A 69-residue minibinder against Delepquintavirus lysozyme

The starting design was a helical minibinder that lay against Delepquintavirus lysozyme chiefly through its first and fourth helices. All structures and binding outcomes described here came from computation rather than measurement.

Target sequence: MMKLQDVITGILQREGSKYTNNPNDSGGPTKYGITQATLARYRRRAVTAQEVQNLTEAEARKIYEQLYWYDPGLDKVNALSPKIAEELLDTGVNTGSGRAATFFQRALNGLNNGGKNWPDIAEDGAIGPRTISCYQAFVKQRGAANAEKVMFRYLNGLQLAFYDDLVRRRPKDEEFMYGWVLNRVE

Starting design: RRRRRRVDREDIRLVAREVRRVFGPEAARAFRRFARRNPRIADAFFEPGLTPQQALDRVLLAFLQEYER

In silico complex, binder last:
Amino acid sequence: MMKLQDVITGILQREGSKYTNNPNDSGGPTKYGITQATLARYRRRAVTAQEVQNLTEAEARKIYEQLYWYDPGLDKVNALSPKIAEELLDTGVNTGSGRAATFFQRALNGLNNGGKNWPDIAEDGAIGPRTISCYQAFVKQRGAANAEKVMFRYLNGLQLAFYDDLVRRRPKDEEFMYGWVLNRVE
Amino acid sequence: RRRRRRVDREDIRLVAREVRRVFGPEAARAFRRFARRNPRIADAFFEPGLTPQQALDRVLLAFLQEYER
Repeated sequence: MMKLQDVITGILQREGSKYTNNPNDSGGPTKYGITQATLARYRRRAVTAQEVQNLTEAEARKIYEQLYWYDPGLDKVNALSPKIAEELLDTGVNTGSGRAATFFQRALNGLNNGGKNWPDIAEDGAIGPRTISCYQAFVKQRGAANAEKVMFRYLNGLQLAFYDDLVRRRPKDEEFMYGWVLNRVE
Repeated sequence: RRRRRRVDREDIRLVAREVRRVFGPEAARAFRRFARRNPRIADAFFEPGLTPQQALDRVLLAFLQEYER
């Protein structure tokens, strides 16, 4: 079983602890990979650049935990597969938790054999009890090992397709496509 | 030749959904009006090197700075 704090430590190592506020930087004030807007989302109000600069590592860990693990319901996914929960966490940090949840729901719909095995669910980006029930049915039908393997591949396929569509809409991003595939798609 | 890409409707919907979840439905309606009034806010989605989350964050930040004035 993977520990959430080890996953968060990996994120923090990749993002670094340095405060940045380059006016030409698209993200604006940022520390630990947490932008001003992300901090505003966590605190449920607008925040200043100084508030971002004052973030501690302990606070950053709580922010990642709340916004990217508990709020999206990944603790409930983790009960069925820690590997899939970690994949969704990583996708959510990069593409948004709502989009990661949409990929998960789309995969469950695509694997239900026209609704025969479990019903289609709304691909609404909110992992609720219906989504978890469908995932439980998938695991029961296919067994934990094969369900995990298939879901992992499906999610990575959807993520790759998303980056492919993104660079077609944003040709200048092609210089980053190699890195995205190398580091974000397995 | 210089061309601005249209804002992807899915991207705007994702930001609006997050605004609604965090700040409520009135704020989400205000965000949709903000996005319609500020079509150049989509420039964040065309900045080279932005991840999708970073582009969403930039749009959200611009909204929050105006909304809380």

Helix 1 of the binder ran past the target's Arg99, Arg41 and Arg44, helix 4 reached from target Phe162 and Thr95 to Gln36 and Ala37, and the stretch preceding helix 4 met target Arg170. Each variant was built on, and compared with, the best design so far, termed the reference.

Variant 1. The first edits were Arg21→Ile/Leu61→Phe. Arg21 had formed a salt bridge with target Asp71, despite lying near the like charges of target Arg41 and Arg44, and Leu61 had rested on target Gln36. When introduced into the binder, the pair impaired predicted binding. No reliable pose emerged; either the lost bridge or the bulkier ring could have been responsible.

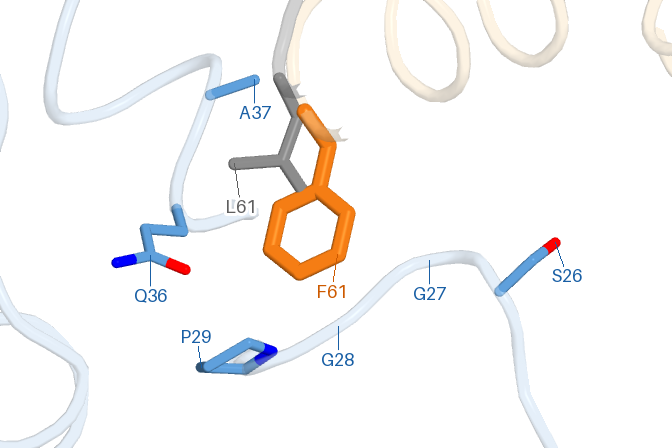
Leu61→Phe near target Gln36 and Ala37, with the old side chain gray, the new one orange and target residues blue. Throughout, dashed lines are the polar contacts of just the one model drawn; some don't hold up in repeat predictions, and the text doesn't count them.

Variant 2. In Arg5→Ser/Val7→Gln, loop residue Arg5 had only grazed target Arg169, and Val7 in helix 1 had made no lasting contact. Per the model, the edits probably boosted affinity, and this became the reference. Gln7 packed against target Arg169, while Ser5 stayed clear and binder Glu68 left target Ala46. Longer reach at position 7 and one fewer positive charge near an arginine may both have helped.

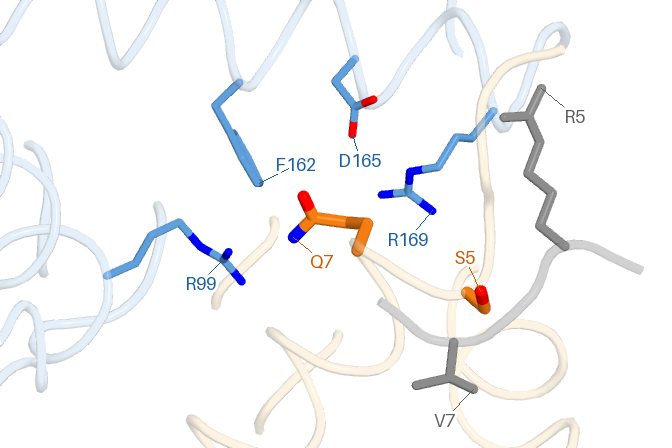
Arg5→Ser/Val7→Gln near target Phe162 and Arg169, with the old binder laid onto the new pose.

Variant 3. Phe45→Met/Phe46→Trp altered helix 3, where Phe45 had brushed target Arg170 and Phe46 had packed against it. Under these edits, computed affinity went down. Met45 made no stable contact, whereas Trp46 reached target Leu166 as well as Arg170. Salt bridges appeared elsewhere, although binder Leu60 left target Ala37; the contacts did not readily explain the decline.

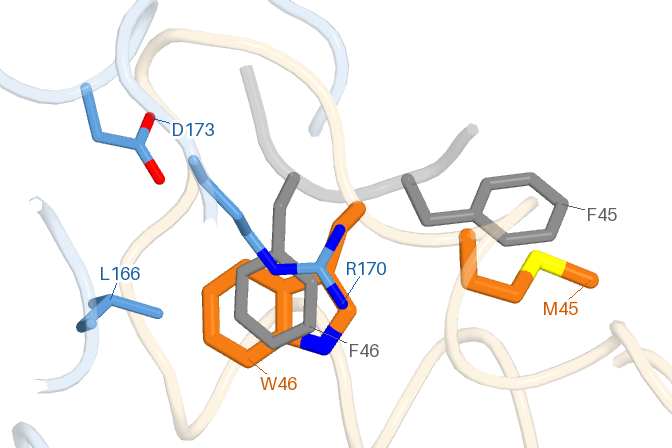
Phe45→Met/Phe46→Trp beside target Leu166, Arg170 and Asp173.

Variant 4. Arg21→Leu/Asp43→Ser replaced the arginine that paired with target Asp71 and hydrogen-bonded through backbone to target Arg44, along with a helix 3 aspartate at the edge of target Arg170. The prediction classed the pair as strongly affinity-reducing. The complex could not be modelled with confidence, perhaps because both edits removed a charge complementary to the target.

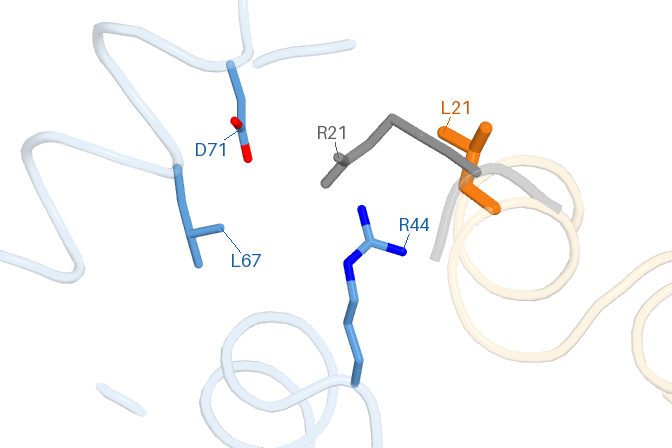
Arg21→Leu near target Arg44, Leu67 and Asp71.

Variant 5. Next came Phe23→Glu/Asp43→Ala. Phe23, in helix 1, had lain against target Arg44 and Arg45, while Asp43 had just reached target Arg170. Carrying these edits, the design was predicted to bind far more weakly than the reference. Its placement was uncertain. Glutamate suited the arginines in charge but lacked a flat face for packing, although the loss of Asp43 may also have mattered.

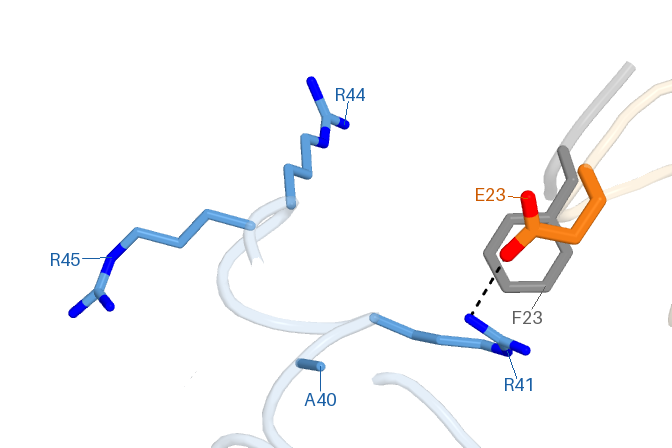
Phe23→Glu near target Arg41, Arg44 and Arg45.

Variant 6. In Asp8→Gly/Leu61→Asp, the helix 1 aspartate had no regular target partner, and the helix 4 leucine had packed on target Gln36. The modelled effect on binding was a large reduction. No dependable pose was found. Glycine may have loosened helix 1, and aspartate offered little nonpolar surface in place of leucine.

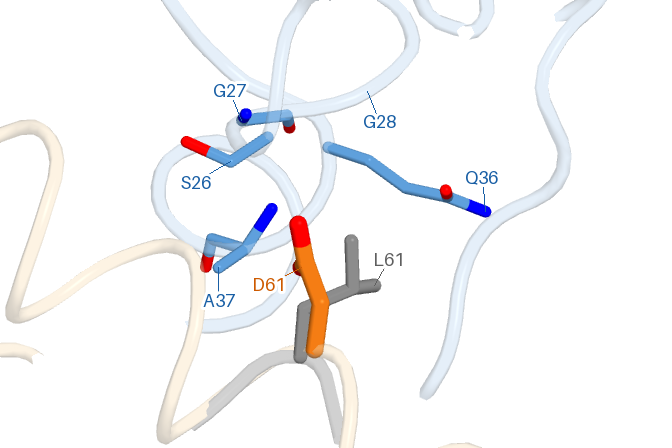
Leu61→Asp near target Gln36 and Ala37, with the variant laid onto the earlier design's pose.

Variant 7. Gln7→Leu/Glu47→Gln changed the glutamine lying on target Arg169 and a helix 3 glutamate in marginal contact with target Ser26, Arg170 and Asp173. Once introduced, the edits severely impaired predicted binding. The pose was unresolved, but polarity at position 7 or negative charge near target Arg170 may have been useful.

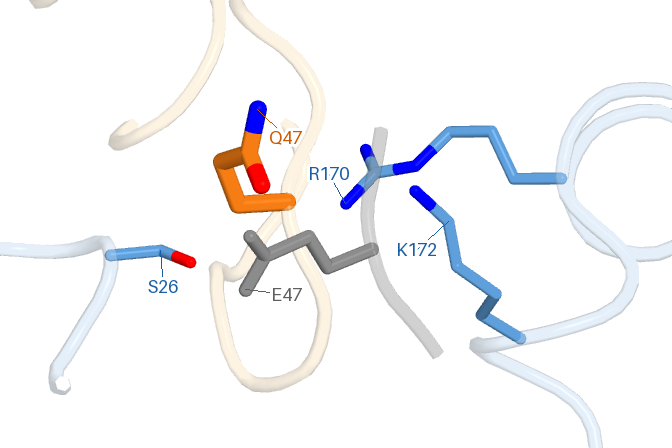
Glu47→Gln near target Ser26, Arg170 and Lys172.

Variant 8. Arg21→Ile/Leu56→Asn combined removal of the partner of target Asp71 with an edit in helix 4, where Leu56 had skimmed target Thr95, Gly96 and Arg99. According to the model, the pair probably lowered affinity. Again no trustworthy pose resulted. The repeated decline with aliphatic residues at position 21 suggested that the salt bridge outweighed nearby repulsion, although the edit was never made alone.

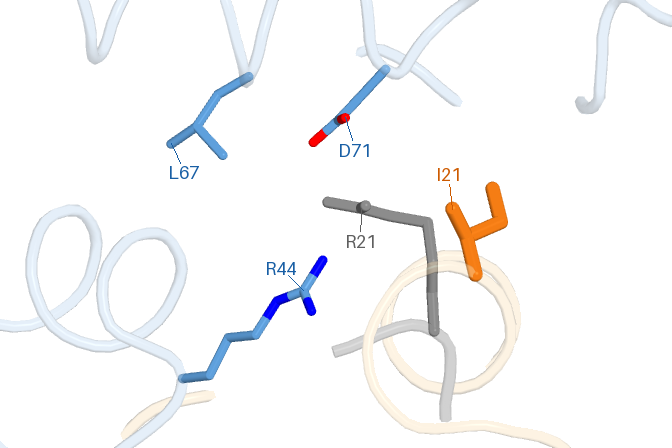
Arg21→Ile near target Arg44, Leu67 and Asp71.

Variant 9. In Arg2→Tyr/Phe46→Met, Arg2 had sat in a loop without lasting target contact, and Phe46 had rested on target Arg170. Under this pair, predicted affinity held about steady, and the reference was retained. Tyr2 remained unengaged, while Met46 packed on target Arg169 and Arg170. A flexible nonpolar chain could apparently stand in for the ring here.

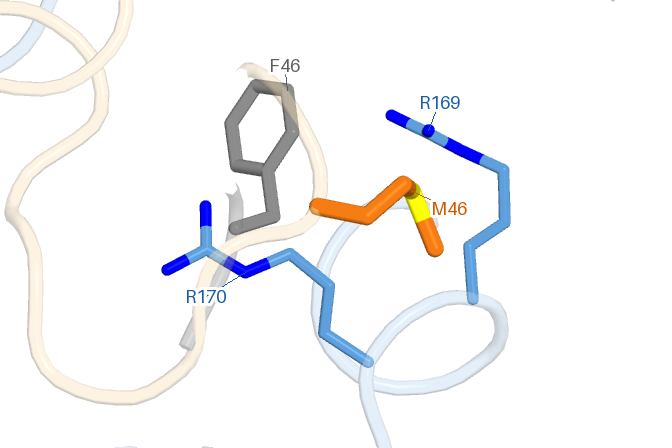
Phe46→Met beside target Arg169 and Arg170.

Variant 10. Phe23→Trp/Leu60→Lys replaced the ring against target Arg44 and Arg45 and the helix 4 leucine against target Ala37 and Arg41. The computed verdict was strongly affinity-reducing. No clear binding mode emerged. Tryptophan may have been too large, and lysine would have brought positive charge towards target Arg41.

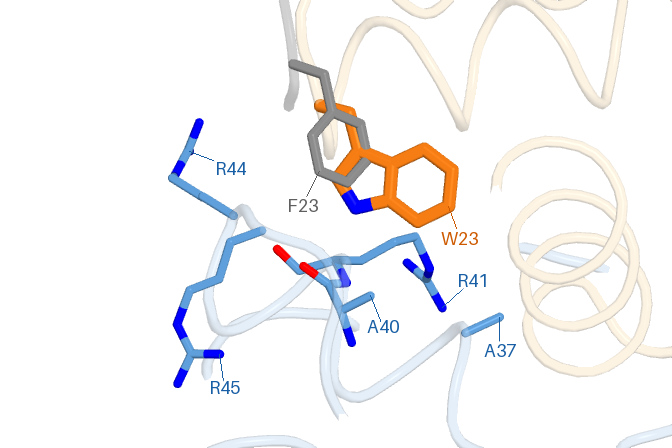
Phe23→Trp near target Arg41, Arg44 and Arg45, with the variant laid onto the earlier design's pose.

Variant 11. Phe23→Met/Leu61→Val revisited the residues packing on target Arg44 and Arg45 and on target Gln36, respectively. With these edits, the design was expected to be a much weaker binder than the reference. It lacked a well-defined pose. Since both replacements were nonpolar, shape appeared to matter beyond hydrophobicity at one or both sites.

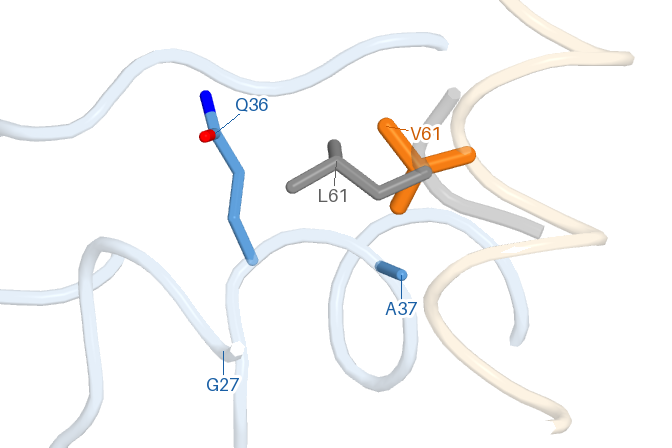
Leu61→Val near target Gly27, Gln36 and Ala37.

Variant 12. In Pro48→Ser/Gln54→Arg, Pro48 of helix 3 had packed on target Lys172, whereas Gln54 of helix 4 had no persistent partner. The effect on predicted binding was an improvement, making this the reference. Ser48 hydrogen-bonded to target Asp173, and Arg54 formed a salt bridge with target Glu15 while packing on Thr35. Each edit thus engaged a target carboxylate, and either could have supplied the gain.

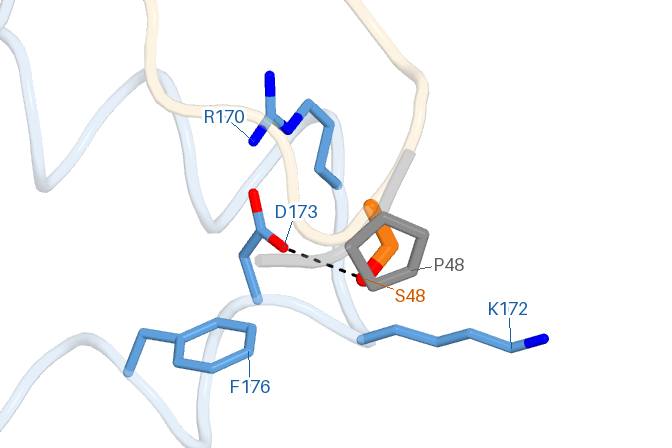
Pro48→Ser near target Lys172, Asp173 and Phe176.

Variant 13. Glu18→Leu/Leu50→Ile altered the helix 1 glutamate salt-bridged to target Arg41 and a loop leucine that packed on target Ser26 and made a backbone hydrogen bond to Arg170. Introduced together, the edits greatly impaired modelled binding. Leu18 kept the packing without the bridge, and Ile50 kept only the hydrogen bond. Binder Arg21 also lost target Asp71. These losses seemingly outweighed a new bridge from binder Arg58 to target Asp25.

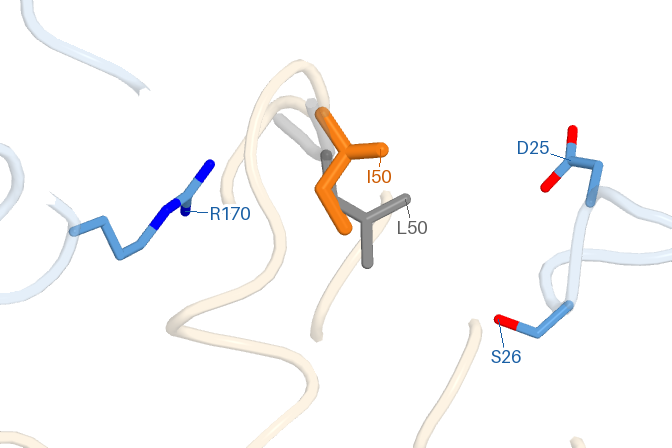
Leu50→Ile near target Asp25, Ser26 and Arg170.

Variant 14. In Val22→Tyr/Asp57→Gly, Val22 had nestled against target Arg41 and Arg44, and Asp57 of helix 4 had hydrogen-bonded to target Thr35 and Thr38. By the model's estimate, the pair probably lowered affinity sharply. No pose could be trusted. Tyrosine may have crowded the arginines, while glycine had no side chain to accept the threonines' hydrogen bonds.

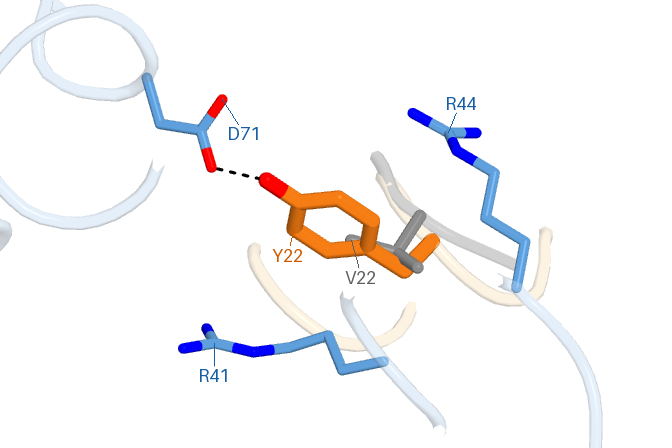
Val22→Tyr near target Arg41, Arg44 and Asp71.

Variant 15. Phe46→Tyr/Asp57→Gln changed the ring then lying on target Arg169 and Arg170 and the aspartate held by target Thr35 and Thr38. Under these edits, computed affinity fell steeply. The binder could not be placed reliably. Together with the glycine variant, this suggested that the threonines preferred a short carboxylate, though the tyrosine hydroxyl could not be excluded as a cause.

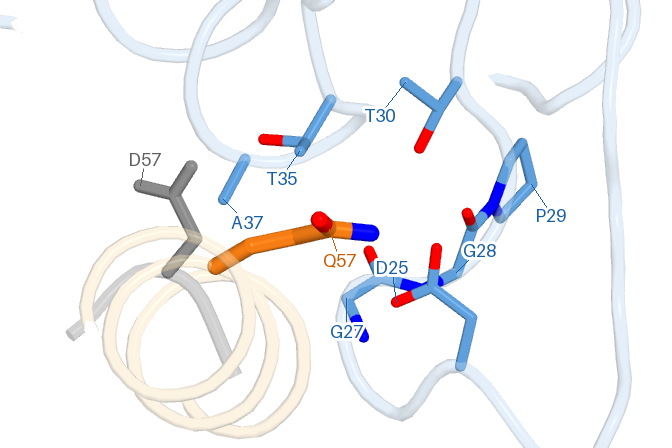
Asp57→Gln near target Thr30, Thr35 and Ala37, with the variant laid onto the earlier design's pose.

Variant 16. Ala55→Ile/Leu56→Gln involved neighbours in helix 4: Ala55 had no consistent target contact, and Leu56 only brushed target Thr95, Gly96 and Arg99. The pair was predicted to be affinity-enhancing and became the reference. Contacts at both positions were unchanged, so they offered no direct explanation. Elsewhere, binder Gln7 gained a hydrogen bond to target Arg169 and binder Glu10 a salt bridge to target Arg99, possibly reflecting slight reseating.

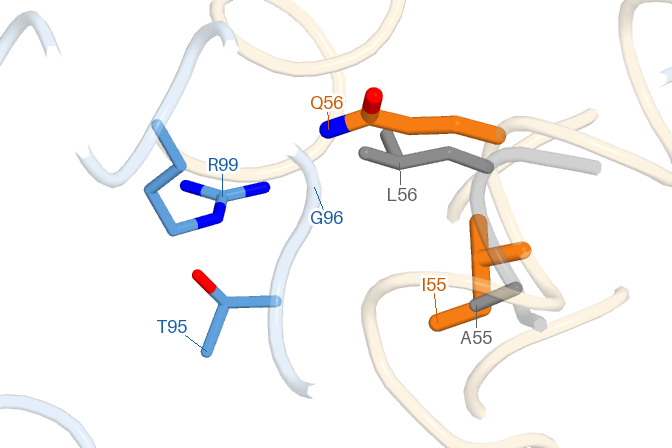
Ala55→Ile/Leu56→Gln near target Thr95, Gly96 and Arg99.

Variant 17. In Leu14→Phe/Glu18→Asp, both in helix 1, Leu14 had packed on target Gly98 and Arg99, and Glu18 had paired with target Arg41. Carrying these edits, the design was probably a weaker binder than the reference, as modelled. Phe14 kept the same partners, while Asp18 touched target Arg41 without a salt bridge. As leucine had also lost that bridge, position 18 seemed to need both charge and length.

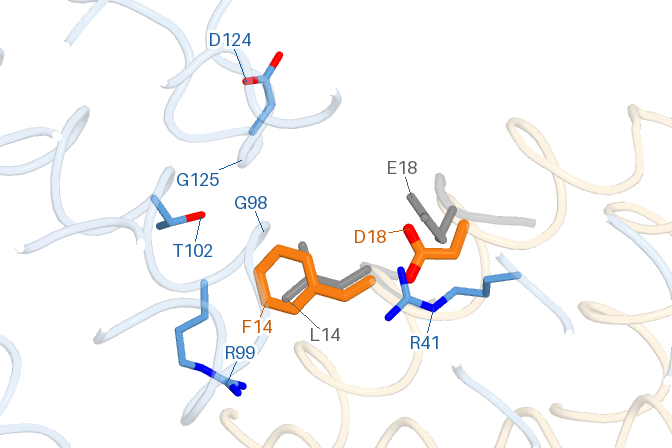
Leu14→Phe/Glu18→Asp near target Arg41, Gly98 and Arg99.

The best design overall was variant 16, carrying Arg5→Ser/Val7→Gln/Pro48→Ser/Gln54→Arg/Ala55→Ile/Leu56→Gln. It was predicted to bind far better than the starting design, with a confidently modelled interface.

Final design: RRRRSRQDREDIRLVAREVRRVFGPEAARAFRRFARRNPRIADAFFESGLTPQRIQDRVLLAFLQEYER

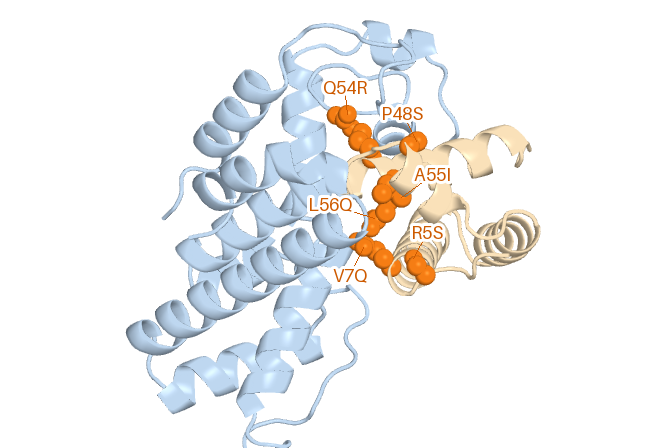
The final complex, with the target pale blue, the binder pale orange and side chains that differ from the start as orange spheres.

Because edits always came in pairs, preferences at single positions remained inferences. Along the binder's helix 1, the predictions favoured complementing the target's arginines: Gln7 at Arg169, Glu10, Asp11 and Leu14 at Arg99, a full-length Glu18 at Arg41, and compact Val22 and aromatic Phe23 at Arg44. They also favoured positive charge opposite target carboxylates, with binder Arg21 at Asp71 and binder Arg54 at Glu15.

In helix 4, the favoured arrangement placed binder Asp57 between target Thr35 and Thr38, Pro52 against target Thr95, Phe162 and Leu166, and leucines at 60 and 61 against target Ala37 and Gln36. Before that helix, phenylalanine or methionine at binder position 46 suited target Arg170, and binder Leu50 suited target Ser26. The predictions disfavoured variants that broke the salt bridges at binder positions 18 and 21, neutralised Asp43 or Glu47, introduced helical glycines, enlarged the side chains at 22 or 46, or replaced Phe23, Asp57 or Leu61.